A phenylalanine on a loop just ahead of a helix is the most distinctive residue of this site on a rosid acylphosphatase. The binder is an antibody Fv, and numbering is sequential along each chain. All structures and binding outcomes here are computed predictions, not measurements.

Target sequence: MATPQASGDSSQPSQAKTVRVVIKGRVQGVFYRNWTIENATQLGLKGWVRNRRDGSVEALFSGSPDSVQEMEQRCRRGPPAAMVTGLQVFPSNEDPGTGFERKPTV

Starting design: VH: EVQLVQSGAEVKKPGSSVKVSCKASGGLNSRYAISWVRQAPGQGLEWMGVILLTTGTANYAQKFQGRVTITADESTSTAYMELSSLRSEDTAVYYCARQIIEERYPLSWGQGTLVTVSS VL: NFMLTQPHSVSESPGKTVTISCTRSSGKSPLLFLQWYQQRPGSAPTTVIYEGTKRPSGVPDRFSGSIDSSSNSASLTISGLKTEDEADYYCQSFDFNRTADVFGGGTKLTVL

The two are predicted to dock like this:
Amino acid sequence: MATPQASGDSSQPSQAKTVRVVIKGRVQGVFYRNWTIENATQLGLKGWVRNRRDGSVEALFSGSPDSVQEMEQRCRRGPPAAMVTGLQVFPSNEDPGTGFERKPTV
Amino acid sequence: EVQLVQSGAEVKKPGSSVKVSCKASGGLNSRYAISWVRQAPGQGLEWMGVILLTTGTANYAQKFQGRVTITADESTSTAYMELSSLRSEDTAVYYCARQIIEERYPLSWGQGTLVTVSS
Amino acid sequence: NFMLTQPHSVSESPGKTVTISCTRSSGKSPLLFLQWYQQRPGSAPTTVIYEGTKRPSGVPDRFSGSIDSSSNSASLTISGLKTEDEADYYCQSFDFNRTADVFGGGTKLTVL
């Protein structure tokens, strides 16, 4: 298993999981970033979302492993106008900050 | 500064169609969405649908599925809403409203178009 | 699918303060993308608050917005009421899961 431990042998359920995701497809100009902010905030996640100049959407999600997993599943669908063709997940140690933010395009 | 200028008032018979135009003086480009919202006399605002200019696709309120068509023409900076099979209950002021998809979401409103459906 | 609920009417005297509520019907989540519009008779709506708390340029600072995450609600507060504030007020949000605008039913403000 990668950094996210679904069947972990730890009894520390409050330990935060942090992932960076890259979402590919027709995902820009379809409300993906604001959809992400709404859904991540609903799930109690910290982090950020941004567009990339290569046409992808990139996000950082940090919170309970169950909430992070749920957000990853939601990102595979996205908002209705999106067409997601790929989602890559990377473990991360980045400080997620105190809320969920929209970052400038890179 | 963007102004949304809509076509003039219309009087229609039941069973006919109406097509309302909405021209954006600052232009329309692929970052915009145009919503259509109507208001019957003495009533509140009722969302009808939206077109996303990034994809050219529209999404409609369930109540209007099958009767409403929303389109846009970037070359003339104009959005259109067509409502078919008109009934007296469709008498309302019809508004277009623009938002920038990549930004925060206050709607910028057109002046409204009165459509009266009477026999 | 959520709805936004507002009181049908409110009234208050000039110089006083009024608060108009807007409650989201489903889910327990913040109202992050909520707008308030003012509509005077015979006119199109205009924005007085966006994103729950932000005021567009040109809107008097006596208009303020707040979010109460615990009750899934938002409020528009108008202090120092003037007769020109008499209007209908609508809250609006966007359902990003449906790509749809959601409007409250509207509140008629009477300034007595």

At the start, target Phe31 is surrounded by heavy-chain Leu52, Gln99 and Ile101 and light-chain Phe94, Phe96 and Thr99. The light chain also lies along the target helix, from Asn34 to Thr41. Each trial is made on, and compared with, the best design so far, called the parent.

In trial 1, scoring light-chain S29R suggests unchanged binding to the target. The CDR-L1 serine only grazes target Glu38, and the arginine only grazes target Gln42. No salt bridge forms, so the added charge apparently goes unused.

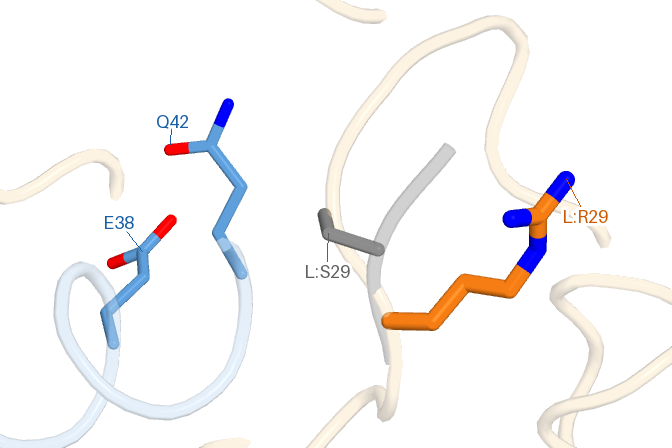
Light-chain S29R is shown with the old side chain in gray, the new one in orange, and target Glu38 and Gln42 in blue. Each close-up shows one of several predicted models, with close polar atoms joined by dashes; the text counts only contacts that most of the models share.

Carrying heavy-chain E102A, the binder of trial 2 is predicted to bind about as well as the parent. This CDR-H3 glutamate forms a salt bridge with target Arg33 and hydrogen bonds to target Asn51 and the Gly29 backbone. Alanine keeps only a main-chain hydrogen bond to target Arg102. The glutamate's contacts may do little more than repay the cost of desolvating and ordering a flexible, charged side chain.

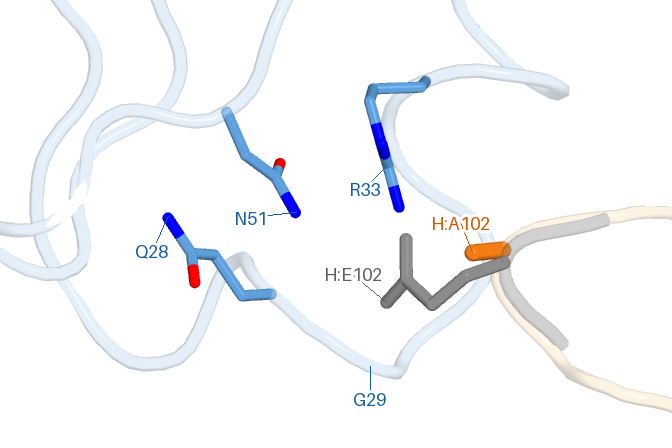
Heavy-chain E102A is shown with target Gln28, Gly29, Arg33 and Asn51.

Trial 3 concerns heavy-chain A33I: predicted binding worsens. The CDR-H1 alanine has no stable contact with the target. Isoleucine reaches target Phe31, but light-chain Thr99 loses its contact with the same residue, which suggests that extra bulk disturbs an already crowded pocket.

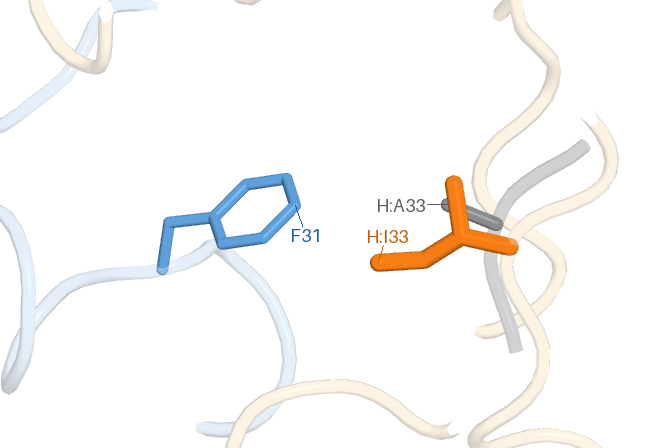
Heavy-chain A33I is shown with target Phe31.

In trial 4, scoring heavy-chain E102N with light-chain L32F and N97D suggests poorer binding. Heavy-chain Asn102 gives up the salt bridge to target Arg33 and hydrogen-bonds to target Asn34. Light-chain Phe32 rests against target Ile37, which the leucine only brushed, and light-chain Asp97 preserves the CDR-L3 hydrogen bond to target Trp35. One negative charge is removed and another introduced, and the loss cannot be assigned to any single edit.

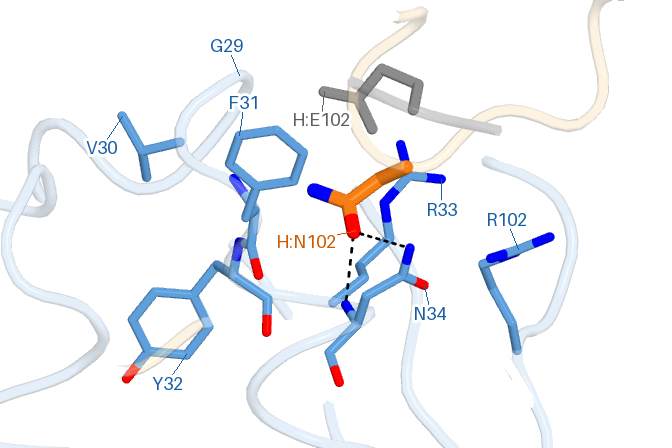
Heavy-chain E102N is shown with target Gly29 through Asn34 and Arg102.

Carrying light-chain L32R, the binder of trial 5 is improved in predicted binding. Where the CDR-L1 leucine hardly reaches target Ile37, arginine lies against it and hydrogen-bonds to the backbone of target Phe100. Its long aliphatic stem and polar tip plausibly suit a hydrophobic patch with a backbone acceptor beyond it. Heavy-chain Glu102 also shifts its hydrogen bonding from the backbone of target Gly29 toward that of Phe31 and Tyr32. The edit is carried forward.

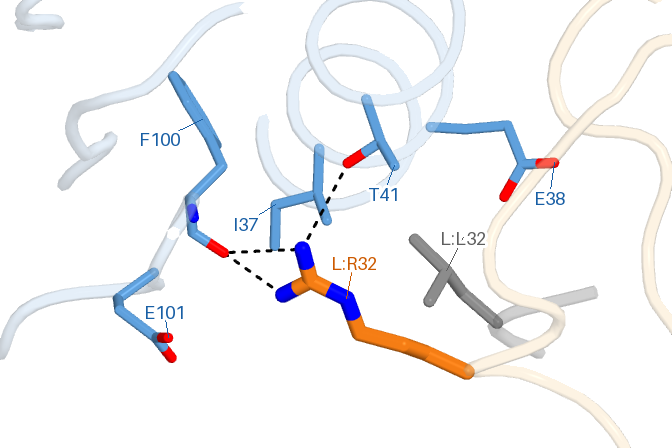
Light-chain L32R is shown with target Ile37, Glu38, Thr41, Phe100 and Glu101.

Trial 6 concerns heavy-chain L52I: predicted binding holds. Both isomers contact target Phe31 from CDR-H2, so the position of the branch seems to matter little. Heavy-chain Arg104 comes close to the like-charged target Arg102 without evident net cost. The parent keeps its leucine.

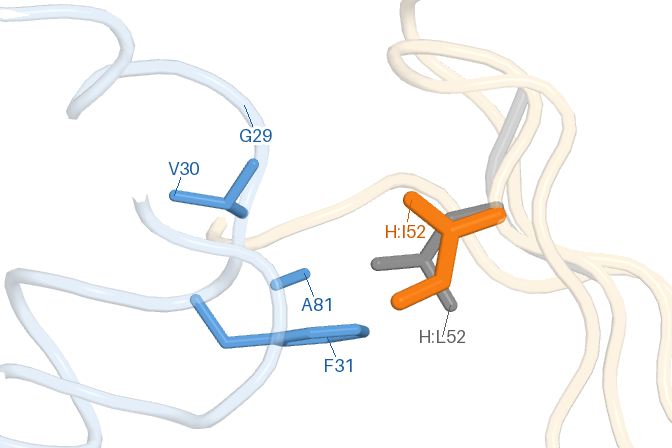
Heavy-chain L52I is shown with target Gly29, Val30, Phe31 and Ala81.

In trial 7, scoring heavy-chain Q99R and E102D with light-chain S29M suggests better binding. In CDR-H3, Arg99 contacts target Phe31 as the glutamine did. Heavy-chain Asp102 keeps the salt bridge to target Arg33, while its hydrogen bonds go to the backbone of target Arg33 and Asn34 instead of Phe31 through Arg33. A short carboxylate may fit well at the start of a helix, where backbone amides lack partners.

Light-chain Met29 loses the hydrogen bond that serine makes to target Glu38 in this parent and finds no lasting replacement. Elsewhere, heavy-chain Ala33 meets target Phe31, heavy-chain Leu52 meets target Val30, and the backbone of light-chain Lys28 bonds to target Gln42, while light-chain Pro30 leaves target Thr41. The edits' separate contributions are unresolved, and all three are carried forward.

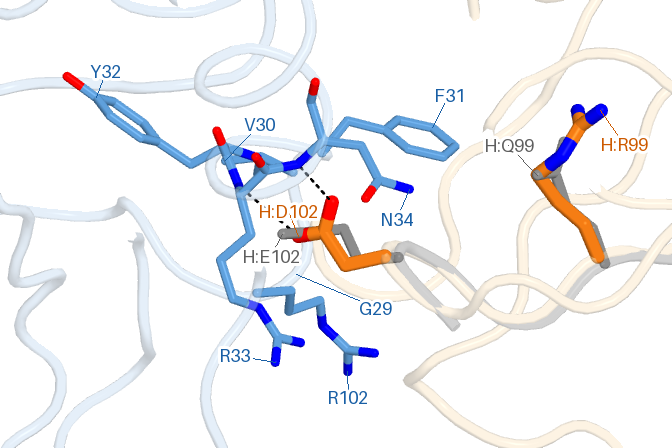
Heavy-chain E102D and Q99R are shown with target Gly29 through Asn34 and Arg102.

Carrying light-chain F96Y, the binder of trial 8 is predicted to bind better than the parent. The CDR-L3 ring stays against target Phe31, Asn34 and Trp35, gives up contact with Glu38, and gains a hydrogen bond to Asn34. The likely benefit is a polar anchor added with most of the aromatic packing intact. Light-chain Arg32 also gains a hydrogen bond to target Thr41. The tyrosine is carried forward.

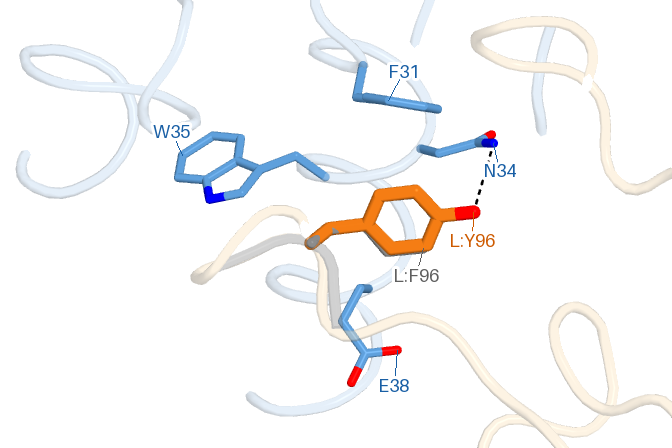
Light-chain F96Y is shown with target Phe31, Asn34, Trp35 and Glu38.

Trial 9 concerns heavy-chain T54H: predicted binding holds. Both residues sit against target Gly29 from CDR-H2, and the hydrogen bond moves from the backbone of Gly29 to that of Gln28. Light-chain Arg32 exchanges its bond to target Thr41 for a salt bridge with target Glu101. These appear to be even trades, and the threonine stays.

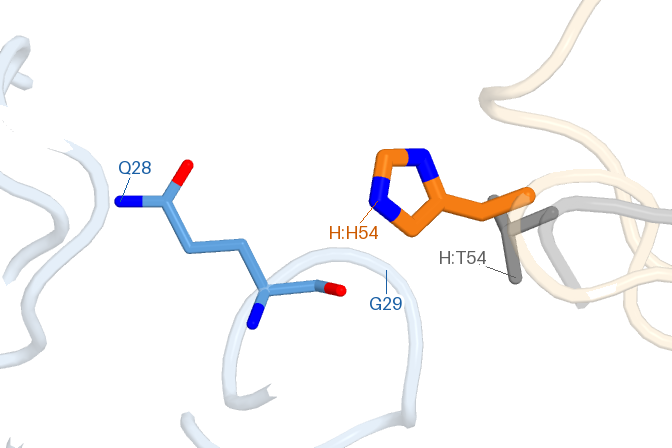
Heavy-chain T54H is shown with target Gln28 and Gly29.

In trial 10, scoring light-chain F33K suggests poorer binding. The CDR-L1 phenylalanine covers target Asn34, Ile37 and Glu38, whereas lysine merely skims Asn34 and forms no salt bridge with Glu38. Heavy-chain Asp102 and light-chain Arg32 also lose contacts with the helix. This face of the target seems to favor a broad ring over a flexible positive charge.

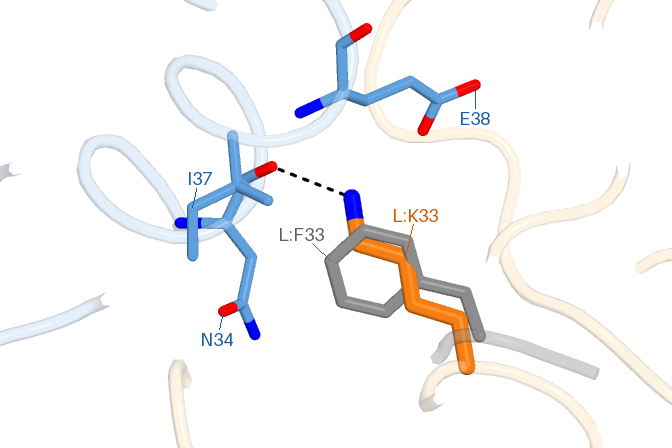
Light-chain F33K is shown with target Asn34, Ile37 and Glu38.

Carrying light-chain T99V, the binder of trial 11 is impaired in predicted binding. Valine keeps the CDR-L3 contact with target Phe31 and adds one with Pro80, but light-chain Arg32 loses its hydrogen bonds to target Thr41 and Phe100. The local contacts do not explain the result, and the cost of replacing a hydroxyl with a methyl may be indirect.

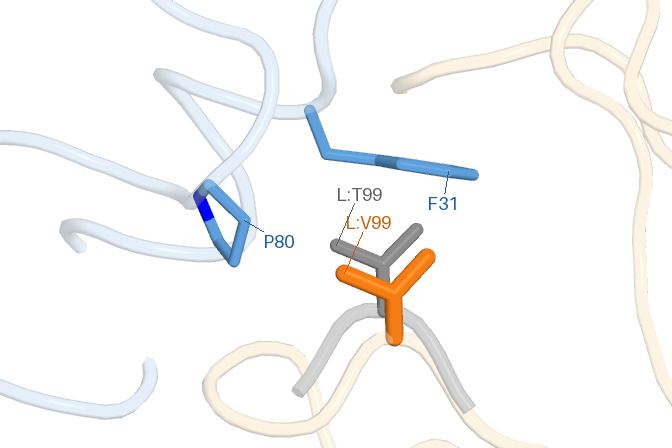
Light-chain T99V is shown with target Phe31 and Pro80.

Trial 12 concerns heavy-chain I101A: predicted binding worsens. The CDR-H3 isoleucine spans target Gly29 and Phe31, while alanine reaches only Phe31. The neighboring heavy-chain Asp102 shifts its bonding from the backbone of target Arg33 toward Phe31 and Tyr32. The larger side chain probably buries more of the loop and may help position the aspartate.

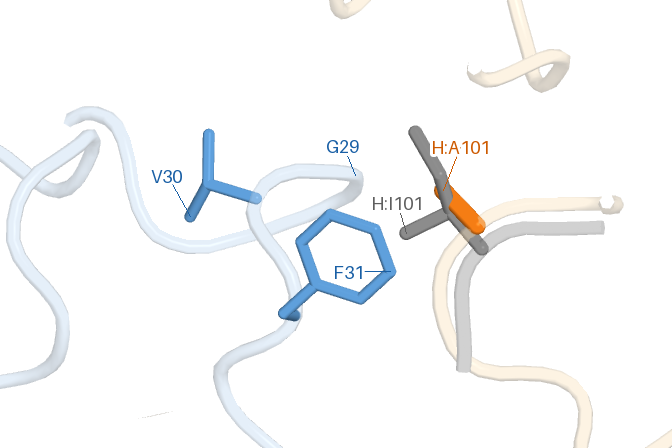
Heavy-chain I101A is shown with target Gly29, Val30 and Phe31.

In trial 13, scoring heavy-chain L52I and I101A with light-chain T99M suggests poorer binding. Heavy-chain Ile52 makes only glancing contact with target Phe31 and Ala81, where leucine fitted against Val30 and Phe31. Heavy-chain Ala101 still meets target Gly29 and Phe31. Light-chain Met99 adds target Pro80, as valine did, and light-chain Arg32 again loses its hydrogen bonds. I101A is unfavorable alone, but its share of this loss is unknown.

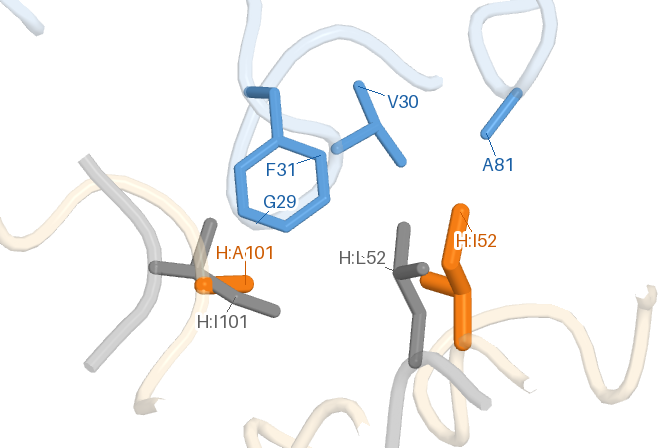
Heavy-chain I101A and L52I are shown with target Gly29, Val30, Phe31 and Ala81.

Carrying light-chain Y96V, the binder of trial 14 is predicted to bind less well than the parent. Valine touches target Asn34, Trp35 and Glu38 but lacks the tyrosine's contact with Phe31 and its hydrogen bond to Asn34. Heavy-chain Asp102 and Tyr105 form new bonds to target Asn34 without rescuing the design, which suggests that the ring matters as well as the hydroxyl.

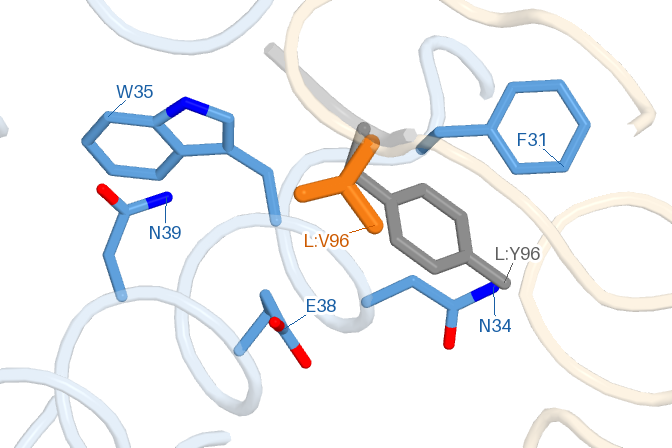
Light-chain Y96V is shown with target Phe31, Asn34, Trp35, Glu38 and Asn39.

Trial 15 concerns heavy-chain I101Q: predicted binding worsens. Glutamine retains the isoleucine's contacts with target Gly29 and Phe31 and adds hydrogen bonds to the backbone from Gly29 through Phe31, while light-chain Arg32 loses its bond to target Thr41. The contacts alone do not account for the decline. Together with the alanine result, it implies that this position needs both bulk and hydrophobicity.

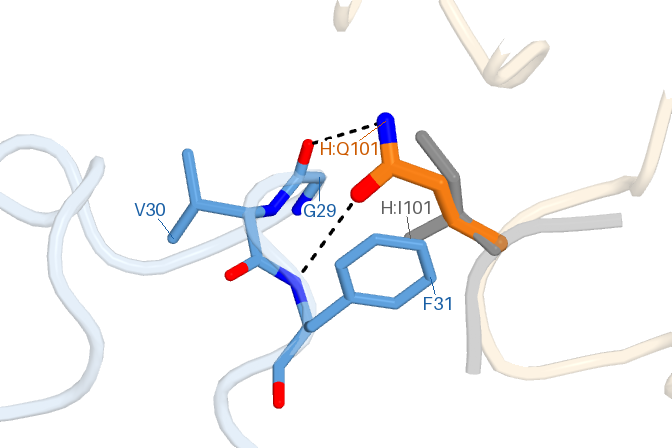
Heavy-chain I101Q is shown with target Gly29, Val30 and Phe31.

In trial 16, scoring heavy-chain D102S and E103S with light-chain G27D suggests poorer binding. The serines keep only their main-chain hydrogen bonds, so CDR-H3 loses its salt bridges to target Arg33 and Arg102 and the aspartate's hold on the start of the helix. In CDR-L1, Asp27 lacks even the glycine's faint contact with target Gln42, and light-chain Lys28 no longer bonds to that residue. Lost charge pairing is a plausible cause, but no edit is isolated, and E102A was neutral in an earlier parent.

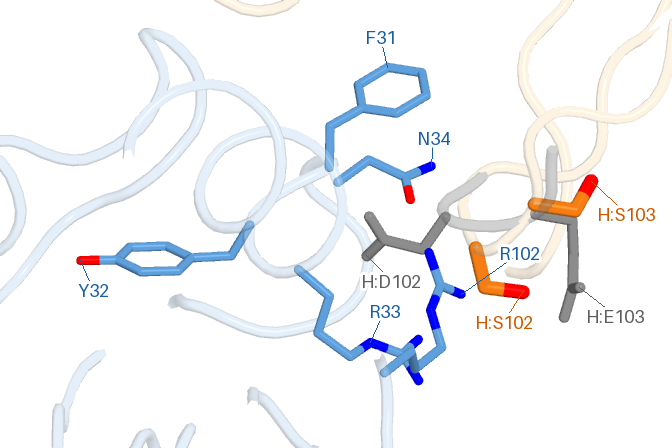
Heavy-chain D102S and E103S are shown with target Phe31 through Asn34 and Arg102.

Carrying heavy-chain R99K and I101A with light-chain R32K, the binder of trial 17 is impaired in predicted binding. Heavy-chain Lys99 and Ala101 keep their predecessors' contacts with the target loop, although heavy-chain Asp102 withdraws from target Asn34. Light-chain Lys32 makes no persistent contact where arginine bonded to target Thr41 and Phe100. Lysine may lack the reach and geometry of the guanidinium group, but I101A could also account for the loss.

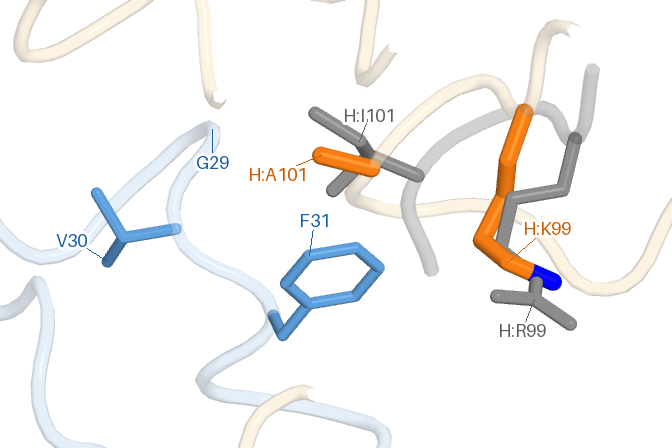
Heavy-chain I101A and R99K are shown with target Gly29, Val30 and Phe31.

The best design overall is that of trial 8, which combines heavy-chain Q99R and E102D with light-chain S29M, L32R and F96Y. It is predicted to bind far better than the starting design, and its interface is modelled with confidence.

Final design: VH: EVQLVQSGAEVKKPGSSVKVSCKASGGLNSRYAISWVRQAPGQGLEWMGVILLTTGTANYAQKFQGRVTITADESTSTAYMELSSLRSEDTAVYYCARRIIDERYPLSWGQGTLVTVSS VL: NFMLTQPHSVSESPGKTVTISCTRSSGKMPLRFLQWYQQRPGSAPTTVIYEGTKRPSGVPDRFSGSIDSSSNSASLTISGLKTEDEADYYCQSFDYNRTADVFGGGTKLTVL

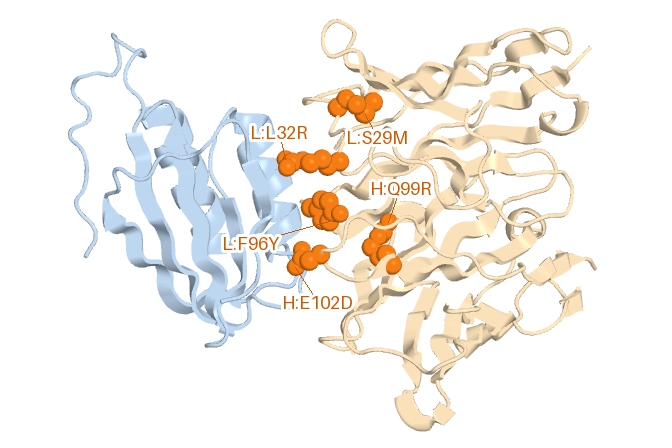
The final complex is shown with the target in pale blue, the binder in pale orange, and the side chains that differ from the start as orange spheres.

The predictions favor a binder that closely encloses target Phe31 and covers the adjoining helix. The clearest preferences are a bulky aliphatic residue at heavy-chain 101, an aromatic ring at light-chain 33, and tyrosine at light-chain 96, which joins packing around target Phe31 to a hydrogen bond with Asn34. At the edge of the site, arginine at light-chain 32 is favored and reaches the backbone of target Phe100. Heavy-chain Asp102 and Glu103 pair with target Arg33 and Arg102, although support for them, as for heavy-chain Arg99, comes only from combined edits.

Heavy-chain 52 and 54 and light-chain 29 tolerate the single edits tried. The predictions disfavor enlarging heavy-chain Ala33 to isoleucine, shrinking heavy-chain Ile101 or making it polar, removing the ring at light-chain 33 or 96, and exchanging light-chain Thr99 for valine. Several of these edits add contacts, so a new contact around target Phe31 is not in itself a reason to expect better binding.